Client: The target is a bacterial DNA-binding protein, possibly just one domain of it, and the binder is an antibody Fv.

Target: MNQEVLDNLQLAERWKLIGTQTAIAKRFQRLRALPKSNPRHLKAFKIGNQARYRLLDIMEYEDRNAQRSRRTIGSNQASR

Starting design: VH: QVQLVESGGGVVQPGGSLRLSCAASGFTFSSSWMHWVRQVPGKGLEWVAIILTGEGRTYYADSVQGRFTISRDNSKKTLFLRMNSLRAEDTAVYYCAKLDRDREGLDYWGQGTLVTVSS VL: DIQMTQSPSTLSASVGDRVTITCRASQGINIYLAWYQQKPGKAPKLLIYKASNLHSGVPSRFSGSGSGTEFTLTITSLQPEDFATYYCQQILYGFTFGQGTKVEIK

A model of the two together, with the target as the first chain:
């Protein structure tokens, strides 16, 4: 599997988010603005003025937040 | 303080299998991204594999995809590399290394363990 | 795949010399490049991360620069302990190392 760089639209598609491009961009901007200590902080870099996301950073985000989701009643995982 | 110690290297025939271990101490192993990097004696470095923290997602170099498996046991603070279908070109010193996720560099390395694939 | 090409492959220098090693990526990698030093029989040591940042404990005579596809490692006054092989590594699209540059005593 080759490592990739995603833009806002590609990340939204990966996460199956629904909304306008502007609404999705604002949501991601809010996540990037969170403190790095916050587990919902979205790590990114810039190409020009546009945010980009390394696939490995996204997978770390997903893994980090999947563990938090498992603590919440109604987690996707059946086993605990 | 941080220490990585590889073991399990040796001589194996082509087509054979071998499992390498890397014992870690002096840092929070379970929250660290871990790599295997190899080096043919007298030659350059070649990245082999990475394992992430959470569900233990893995990525491999094309040269080892489907033959090698990286894994971890966080309770034992141990990283593993299972190598199957070994070829002569897999002969190398194998290093485990820790990624510093904030700085983006391999900041700690073990001493390496030699794997020789020879008939 | 991204190719990382270092130049020169071998460099002869004297103590006190200024040494410059280059690393070229076959496509843009922003600043996601690290430099390593390796002495014979030893594991590599991280020198530079994110193209230009000195890793803890690395002497200030080492510096890195560049972005995109062209990067340099500079040693401003070569010391006896700096005779080693130097590797660059891209970490944006994978973890590809350059082929190495051996710095030898003249």

What is the site like?

Consultant: It spans helix, strand and loop, mixing hydrophobic residues such as Phe45 and Leu56 with acidic Glu60 and Asp63 and basic Lys43 and Arg54. Binder residues carry VH or VL, all others are the target's, and numbering is sequential along each chain. Every structure and binding effect here is computed, and none has been tested experimentally.

Client: Call the best design so far the template. In the first round, how does VH p.Glu55Leu compare with it in affinity?

Consultant: It is predicted to outperform the starting design and becomes the template. The glutamate, in CDR-H2, has no steady contact, whereas leucine rests against Asp63. Removing a negative charge beside an acidic patch plausibly helps, although neighboring contacts also rearrange.

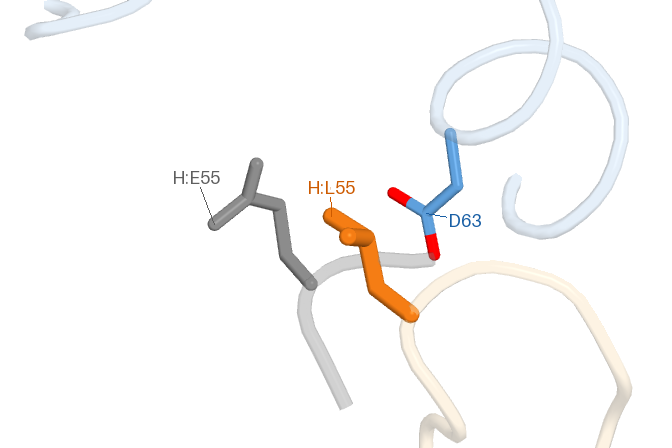
VH p.Glu55Leu beside Asp63, with the old side chain gray, the new one orange and target residues blue. Throughout, dashed lines are the polar contacts of just the one model drawn; the text goes by what most predictions agree on, which may be fewer bonds.

Client: Is VH p.Gly54Trp/VL p.Ile91Leu expected to increase affinity?

Consultant: Yes, an increase is expected, and both changes carry forward. Where glycine has no lasting contact, tryptophan lies against Glu60, Asp63 and Arg64, with a backbone hydrogen bond to Glu60. VL residue 91, in CDR-L3, keeps its backbone bond to Arg54. The added aromatic surface is a likely explanation, but this round cannot separate the changes.

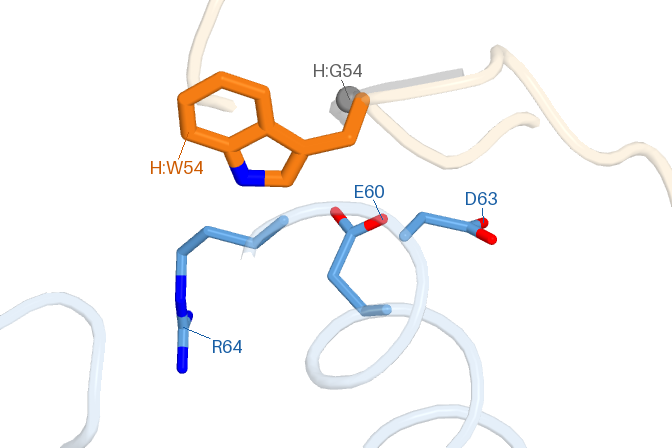
VH p.Gly54Trp with target Glu60, Asp63 and Arg64.

Client: If we swap in VH p.Trp54Lys, does the binder hold on any differently?

Consultant: Yes, its predicted hold weakens. Lysine still reaches Asp63 and Arg64 but loses both the packing and the backbone bond with Glu60. A broad ring seems to suit this spot better than a flexible positive chain, despite the nearby acids.

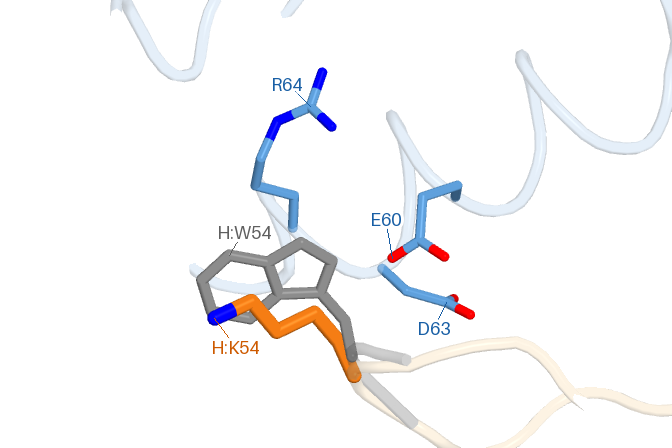
VH p.Trp54Lys with target Glu60, Asp63 and Arg64.

Client: If VH p.Leu52Ala/VH p.Thr53Arg were made, would binding suffer?

Consultant: Yes, predicted binding suffers greatly. In the template, VH Leu52 packs against Glu60 and VH Thr53 hydrogen-bonds to it. Arginine offers a salt bridge instead, but alanine only grazes Asp63, the binder shifts, and VH Trp54 loses Glu60. The new charge pair apparently cannot replace that close fit.

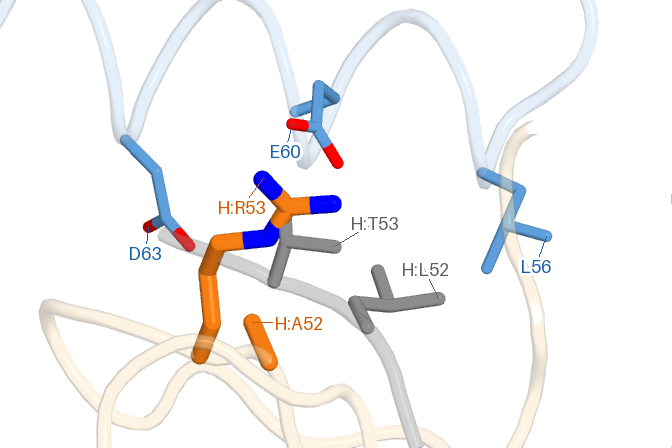
VH p.Leu52Ala/VH p.Thr53Arg with target Leu56, Glu60 and Asp63.

Client: How does VL p.Gly94Tyr compare with the template?

Consultant: It falls short in predicted affinity. This CDR-L3 glycine just brushes Met1 and Gln3, while tyrosine packs against Glu4 and Leu56. The contacts do not explain the decline.

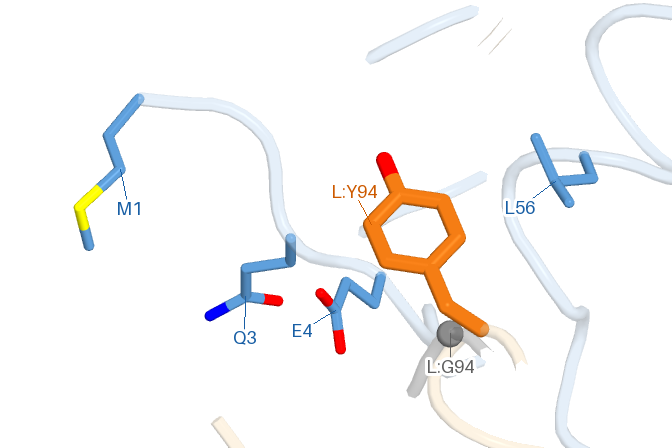
VL p.Gly94Tyr with target Met1, Gln3, Glu4 and Leu56.

Client: Should we expect higher affinity from VH p.Asp102Pro/VL p.Gly94Ile?

Consultant: No, a large decrease is expected, and the binder cannot be placed reliably. Proline removes the CDR-H3 carboxylate that pairs with Lys36, and isoleucine adds bulk where glycine hardly meets the target. Either could also distort its loop, so the cause stays open.

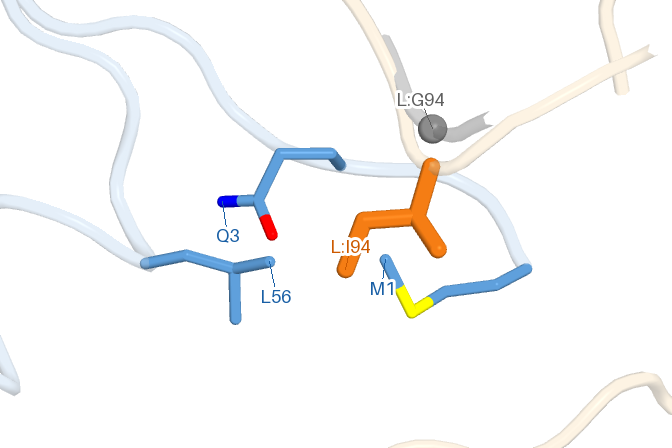
VL p.Gly94Ile laid onto the template's pose, with target Met1, Gln3 and Leu56.

Client: Does VL p.Leu91Glu alter the binder's hold?

Consultant: Yes, it is predicted to loosen. The backbone bond to Arg54 survives, but glutamate forms no salt bridge with it. Elsewhere, VH Asp102 loses its bridge to Lys36 and VH Glu104 its packing against Phe45, suggesting that the extra charge unsettles CDR-H3.

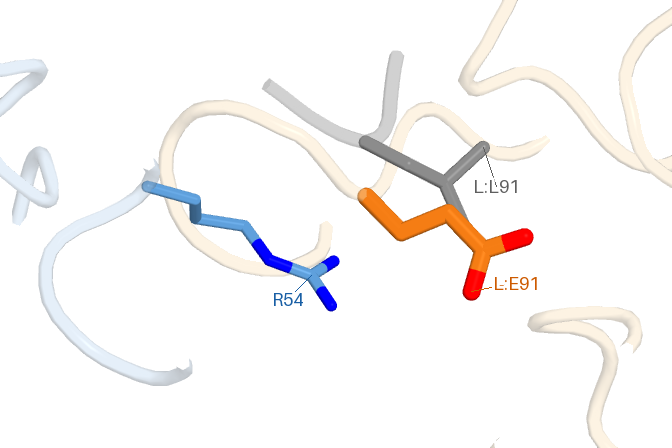
VL p.Leu91Glu with target Arg54.

Client: Would binding suffer with VH p.Trp54Leu/VH p.Asp102Tyr?

Consultant: Yes, modeled binding suffers. Leucine keeps the backbone bond and touches Asp63 and Arg64, but no longer packs against Glu60. Tyrosine lies along Lys36, His41 and Lys43 at the cost of the Lys36 salt bridge. Either loss could be responsible.

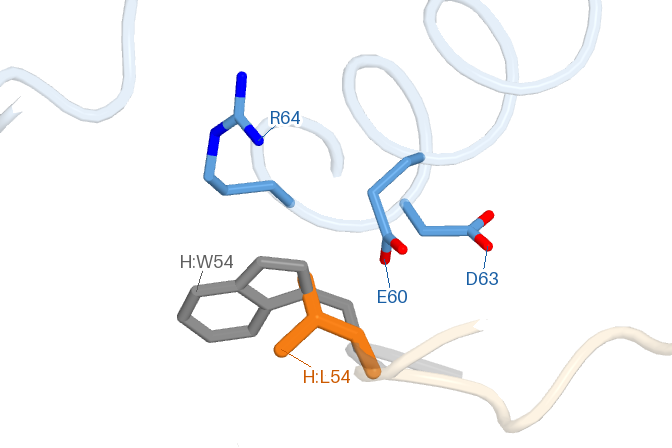
VH p.Trp54Leu with target Glu60, Asp63 and Arg64.

Client: How does VH p.Arg57Pro measure up to the template?

Consultant: It is predicted to fall far short, with no dependable placement on the target. This CDR-H2 arginine packs against Met59 and Asp63 and forms a salt bridge with the latter. Proline has neither its reach nor its charge, and it constrains the backbone.

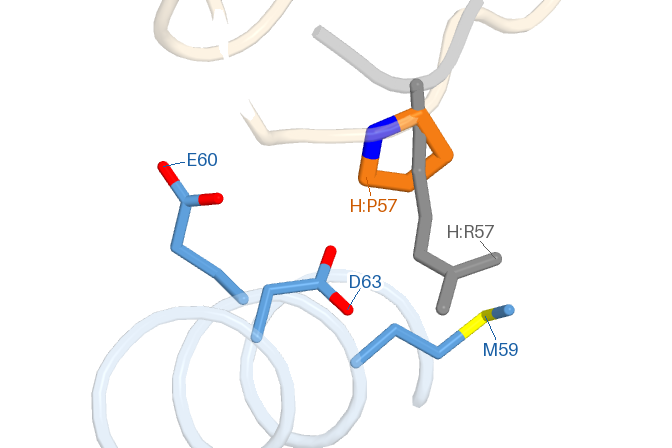
VH p.Arg57Pro laid onto the template's pose, with target Met59, Glu60 and Asp63.

Client: Is VH p.Tyr59Pro expected to raise affinity?

Consultant: No, a decrease is expected. Tyrosine touches Met1 and Leu56, and proline keeps only Leu56. VH Trp54 and VH Leu55 also lose contacts with the target's helix, so the disturbance seems to spread through CDR-H2.

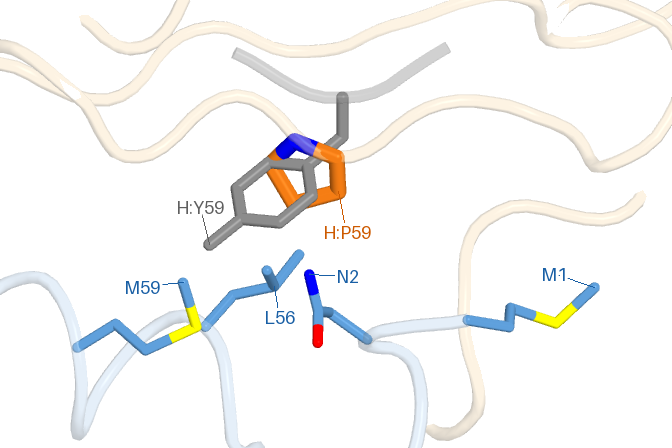
VH p.Tyr59Pro with target Met1, Asn2, Leu56 and Met59.

Client: With VH p.Arg101Lys, does the binder hold on differently?

Consultant: Yes, its computed hold is weaker. Lysine preserves this CDR-H3 position's backbone bond to Lys43, but loses the packing there and the salt bridge to Asp57. Since the charge is unchanged, arginine's longer reach and flat guanidinium group probably matter.

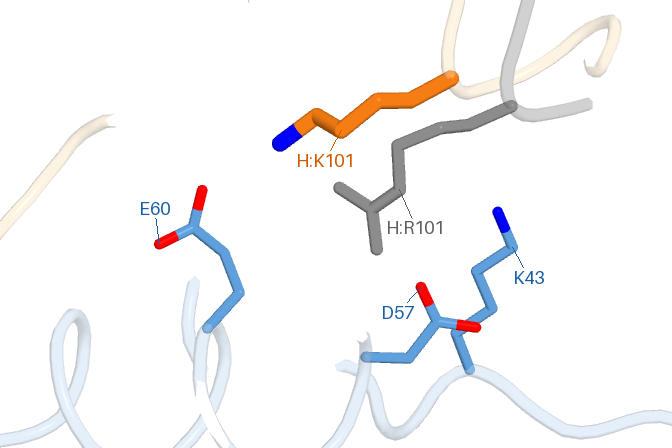
VH p.Arg101Lys with target Lys43, Asp57 and Glu60.

Client: Would VH p.Arg57Asp hurt binding?

Consultant: Yes, severely by prediction, and no trustworthy bound arrangement emerges. A short acid replaces the arginine that pairs with Asp63 and leans on Met59, plausibly turning attraction into repulsion.

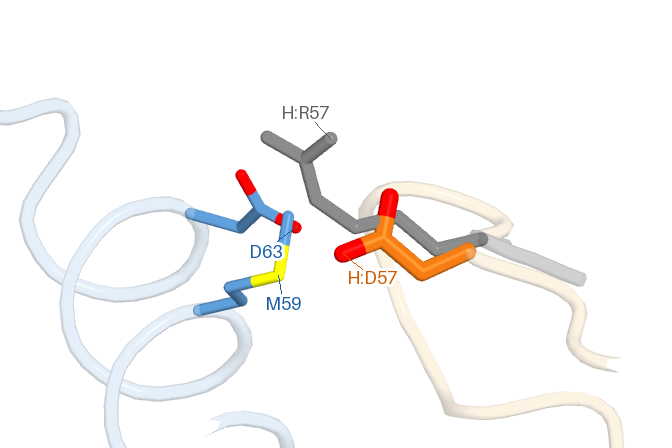
VH p.Arg57Asp laid onto the template's pose, with target Met59 and Asp63.

Client: Where does VH p.Leu52Tyr/VH p.Arg57Ala stand against the template?

Consultant: Far below it in predicted affinity, with the binder's position uncertain. Alanine cannot bridge to Asp63, and tyrosine may crowd the place where leucine meets Glu60. This round does not apportion the damage.

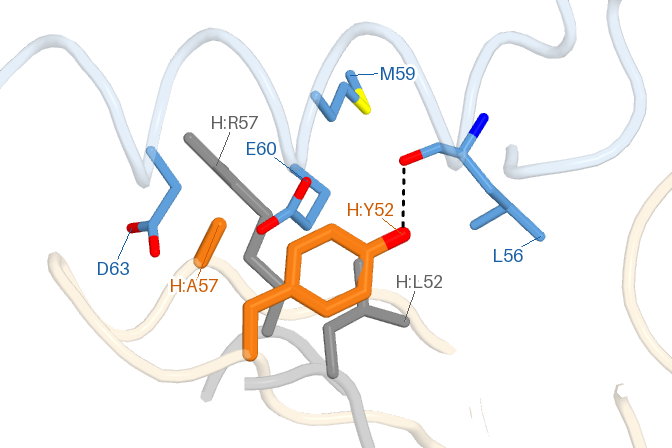
VH p.Leu52Tyr/VH p.Arg57Ala with target Leu56, Met59, Glu60 and Asp63.

Client: Is a gain in affinity expected from VH p.Leu52His/VL p.Tyr93Trp?

Consultant: No, a steep drop is expected. The template sets VH Leu52 against Glu60 and VL Tyr93 against Val5. A polar ring at the first or a larger ring at the second might fit poorly, but the complex is too uncertain to show new contacts.

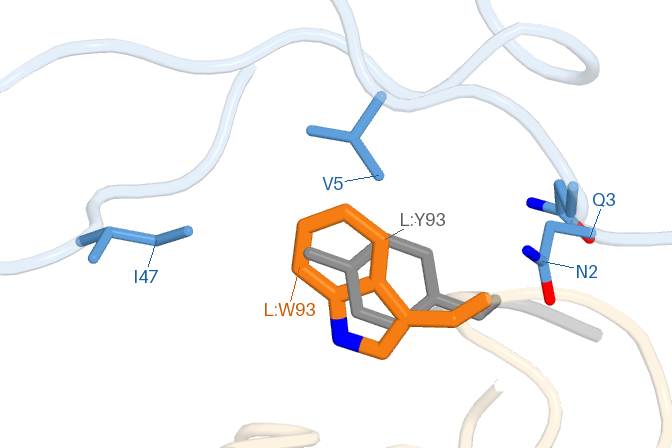
VL p.Tyr93Trp with target Asn2, Gln3, Val5 and Ile47.

Client: If we swap in VH p.Arg57Met, is the hold any different?

Consultant: Yes, it is predicted to be much weaker. Methionine still touches Asp63 but gives up the salt bridge and the Met59 contact. The binder shifts, and VH Trp54 loses its backbone bond to Glu60. Together with proline and aspartate, this suggests that the position needs positive charge as well as length.

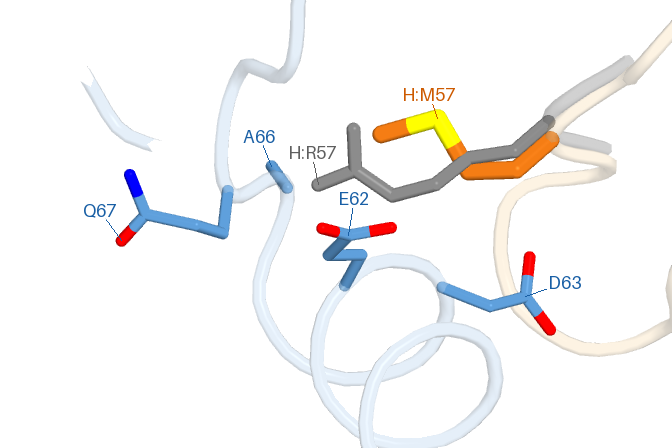
VH p.Arg57Met, the old binder laid onto the new pose, with target Glu62, Asp63, Ala66 and Gln67.

Client: If VH p.Glu104Tyr were made, would binding suffer?

Consultant: Yes, modeled binding suffers badly. This CDR-H3 glutamate bridges both Lys43 and Arg54 and rests against Phe45. Tyrosine meets Leu56 instead, with the binder docked differently. The paired salt bridges probably help set its orientation.

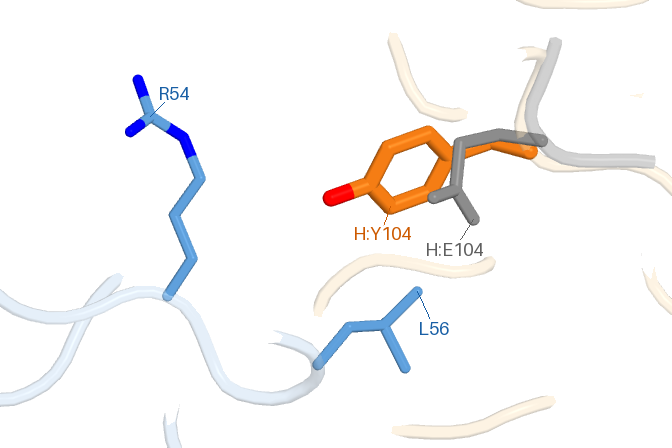
VH p.Glu104Tyr, the old binder laid onto the new pose, with target Arg54 and Leu56.

Client: How does VL p.Gly28Glu compare with the template?

Consultant: It comes out ahead in predicted affinity and is kept. The CDR-L1 glycine has no stable contact, while glutamate packs against Ile47. VL Leu92 also gains Ile47, and VL Asn30 packs against Lys46. No new salt bridge appears, so the benefit seems to come from fuller coverage of this strand.

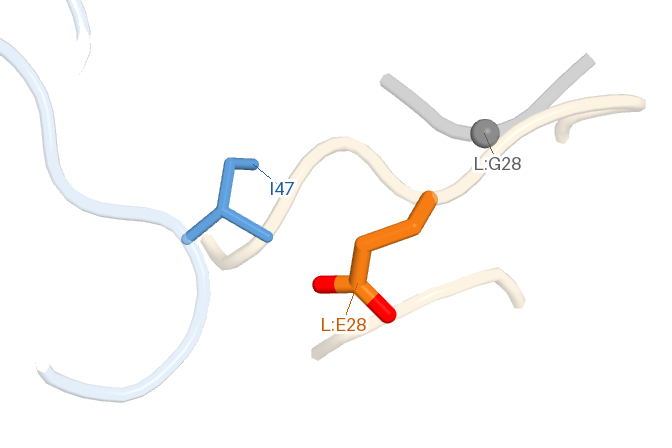
VL p.Gly28Glu with target Ile47.

Client: Is VL p.Tyr93Met expected to increase affinity?

Consultant: No, a decrease is expected. Both side chains touch Val5, so the contacts leave this unexplained, though a rigid ring may fit better than a flexible chain.

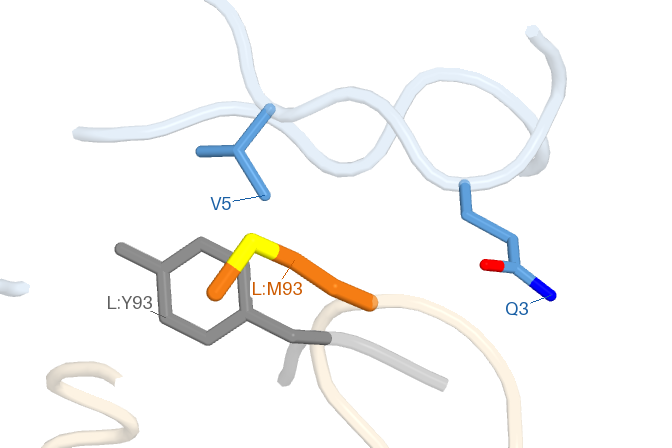
VL p.Tyr93Met with target Gln3 and Val5.

Client: Which design is best overall?

Consultant: The one carrying VH p.Gly54Trp/VH p.Glu55Leu/VL p.Gly28Glu/VL p.Ile91Leu. It is predicted to bind far better than the start, with moderate confidence in the modeled interface.

Final design: VH: QVQLVESGGGVVQPGGSLRLSCAASGFTFSSSWMHWVRQVPGKGLEWVAIILTWLGRTYYADSVQGRFTISRDNSKKTLFLRMNSLRAEDTAVYYCAKLDRDREGLDYWGQGTLVTVSS VL: DIQMTQSPSTLSASVGDRVTITCRASQEINIYLAWYQQKPGKAPKLLIYKASNLHSGVPSRFSGSGSGTEFTLTITSLQPEDFATYYCQQLLYGFTFGQGTKVEIK

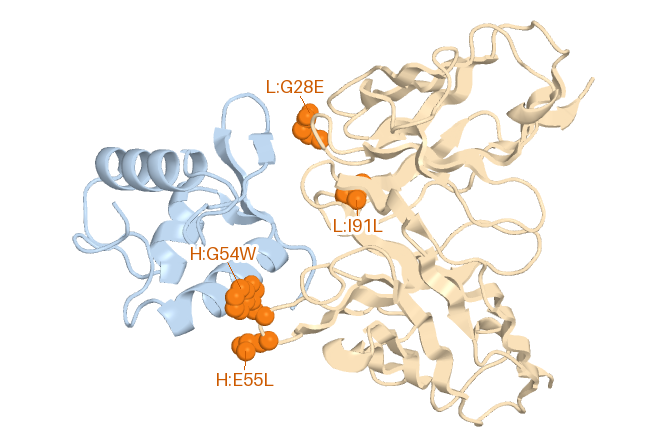
The whole final complex, target pale blue and binder pale orange, with side chains that differ from the start as orange spheres.

Client: What does this target want from a binder?

Consultant: The predictions favor a CDR-H2 that fits closely over the acidic helix: a broad aromatic at VH 54, leucine rather than glutamate at VH 55, and arginine at VH 57 to pair with Asp63. They also favor keeping VH Tyr59, along with VH Leu52 and VH Thr53 against Glu60, though those two change only in combinations.

In CDR-H3 they favor matched charges, with VH Arg101 for Asp57, VH Glu104 for Lys43 and Arg54 and, less certainly, VH Asp102 for Lys36. VL supplies mostly packing, through VL Glu28, VL Leu92 and VL Tyr93 around Ile47, Phe45 and Val5.

They disfavor giving up those salt bridges, proline at VH 57 or VH 59, an acid at VL 91 and bulk in place of VL Gly94. Among single changes, replacing VH Arg57 or VH Glu104 carries the largest predicted cost.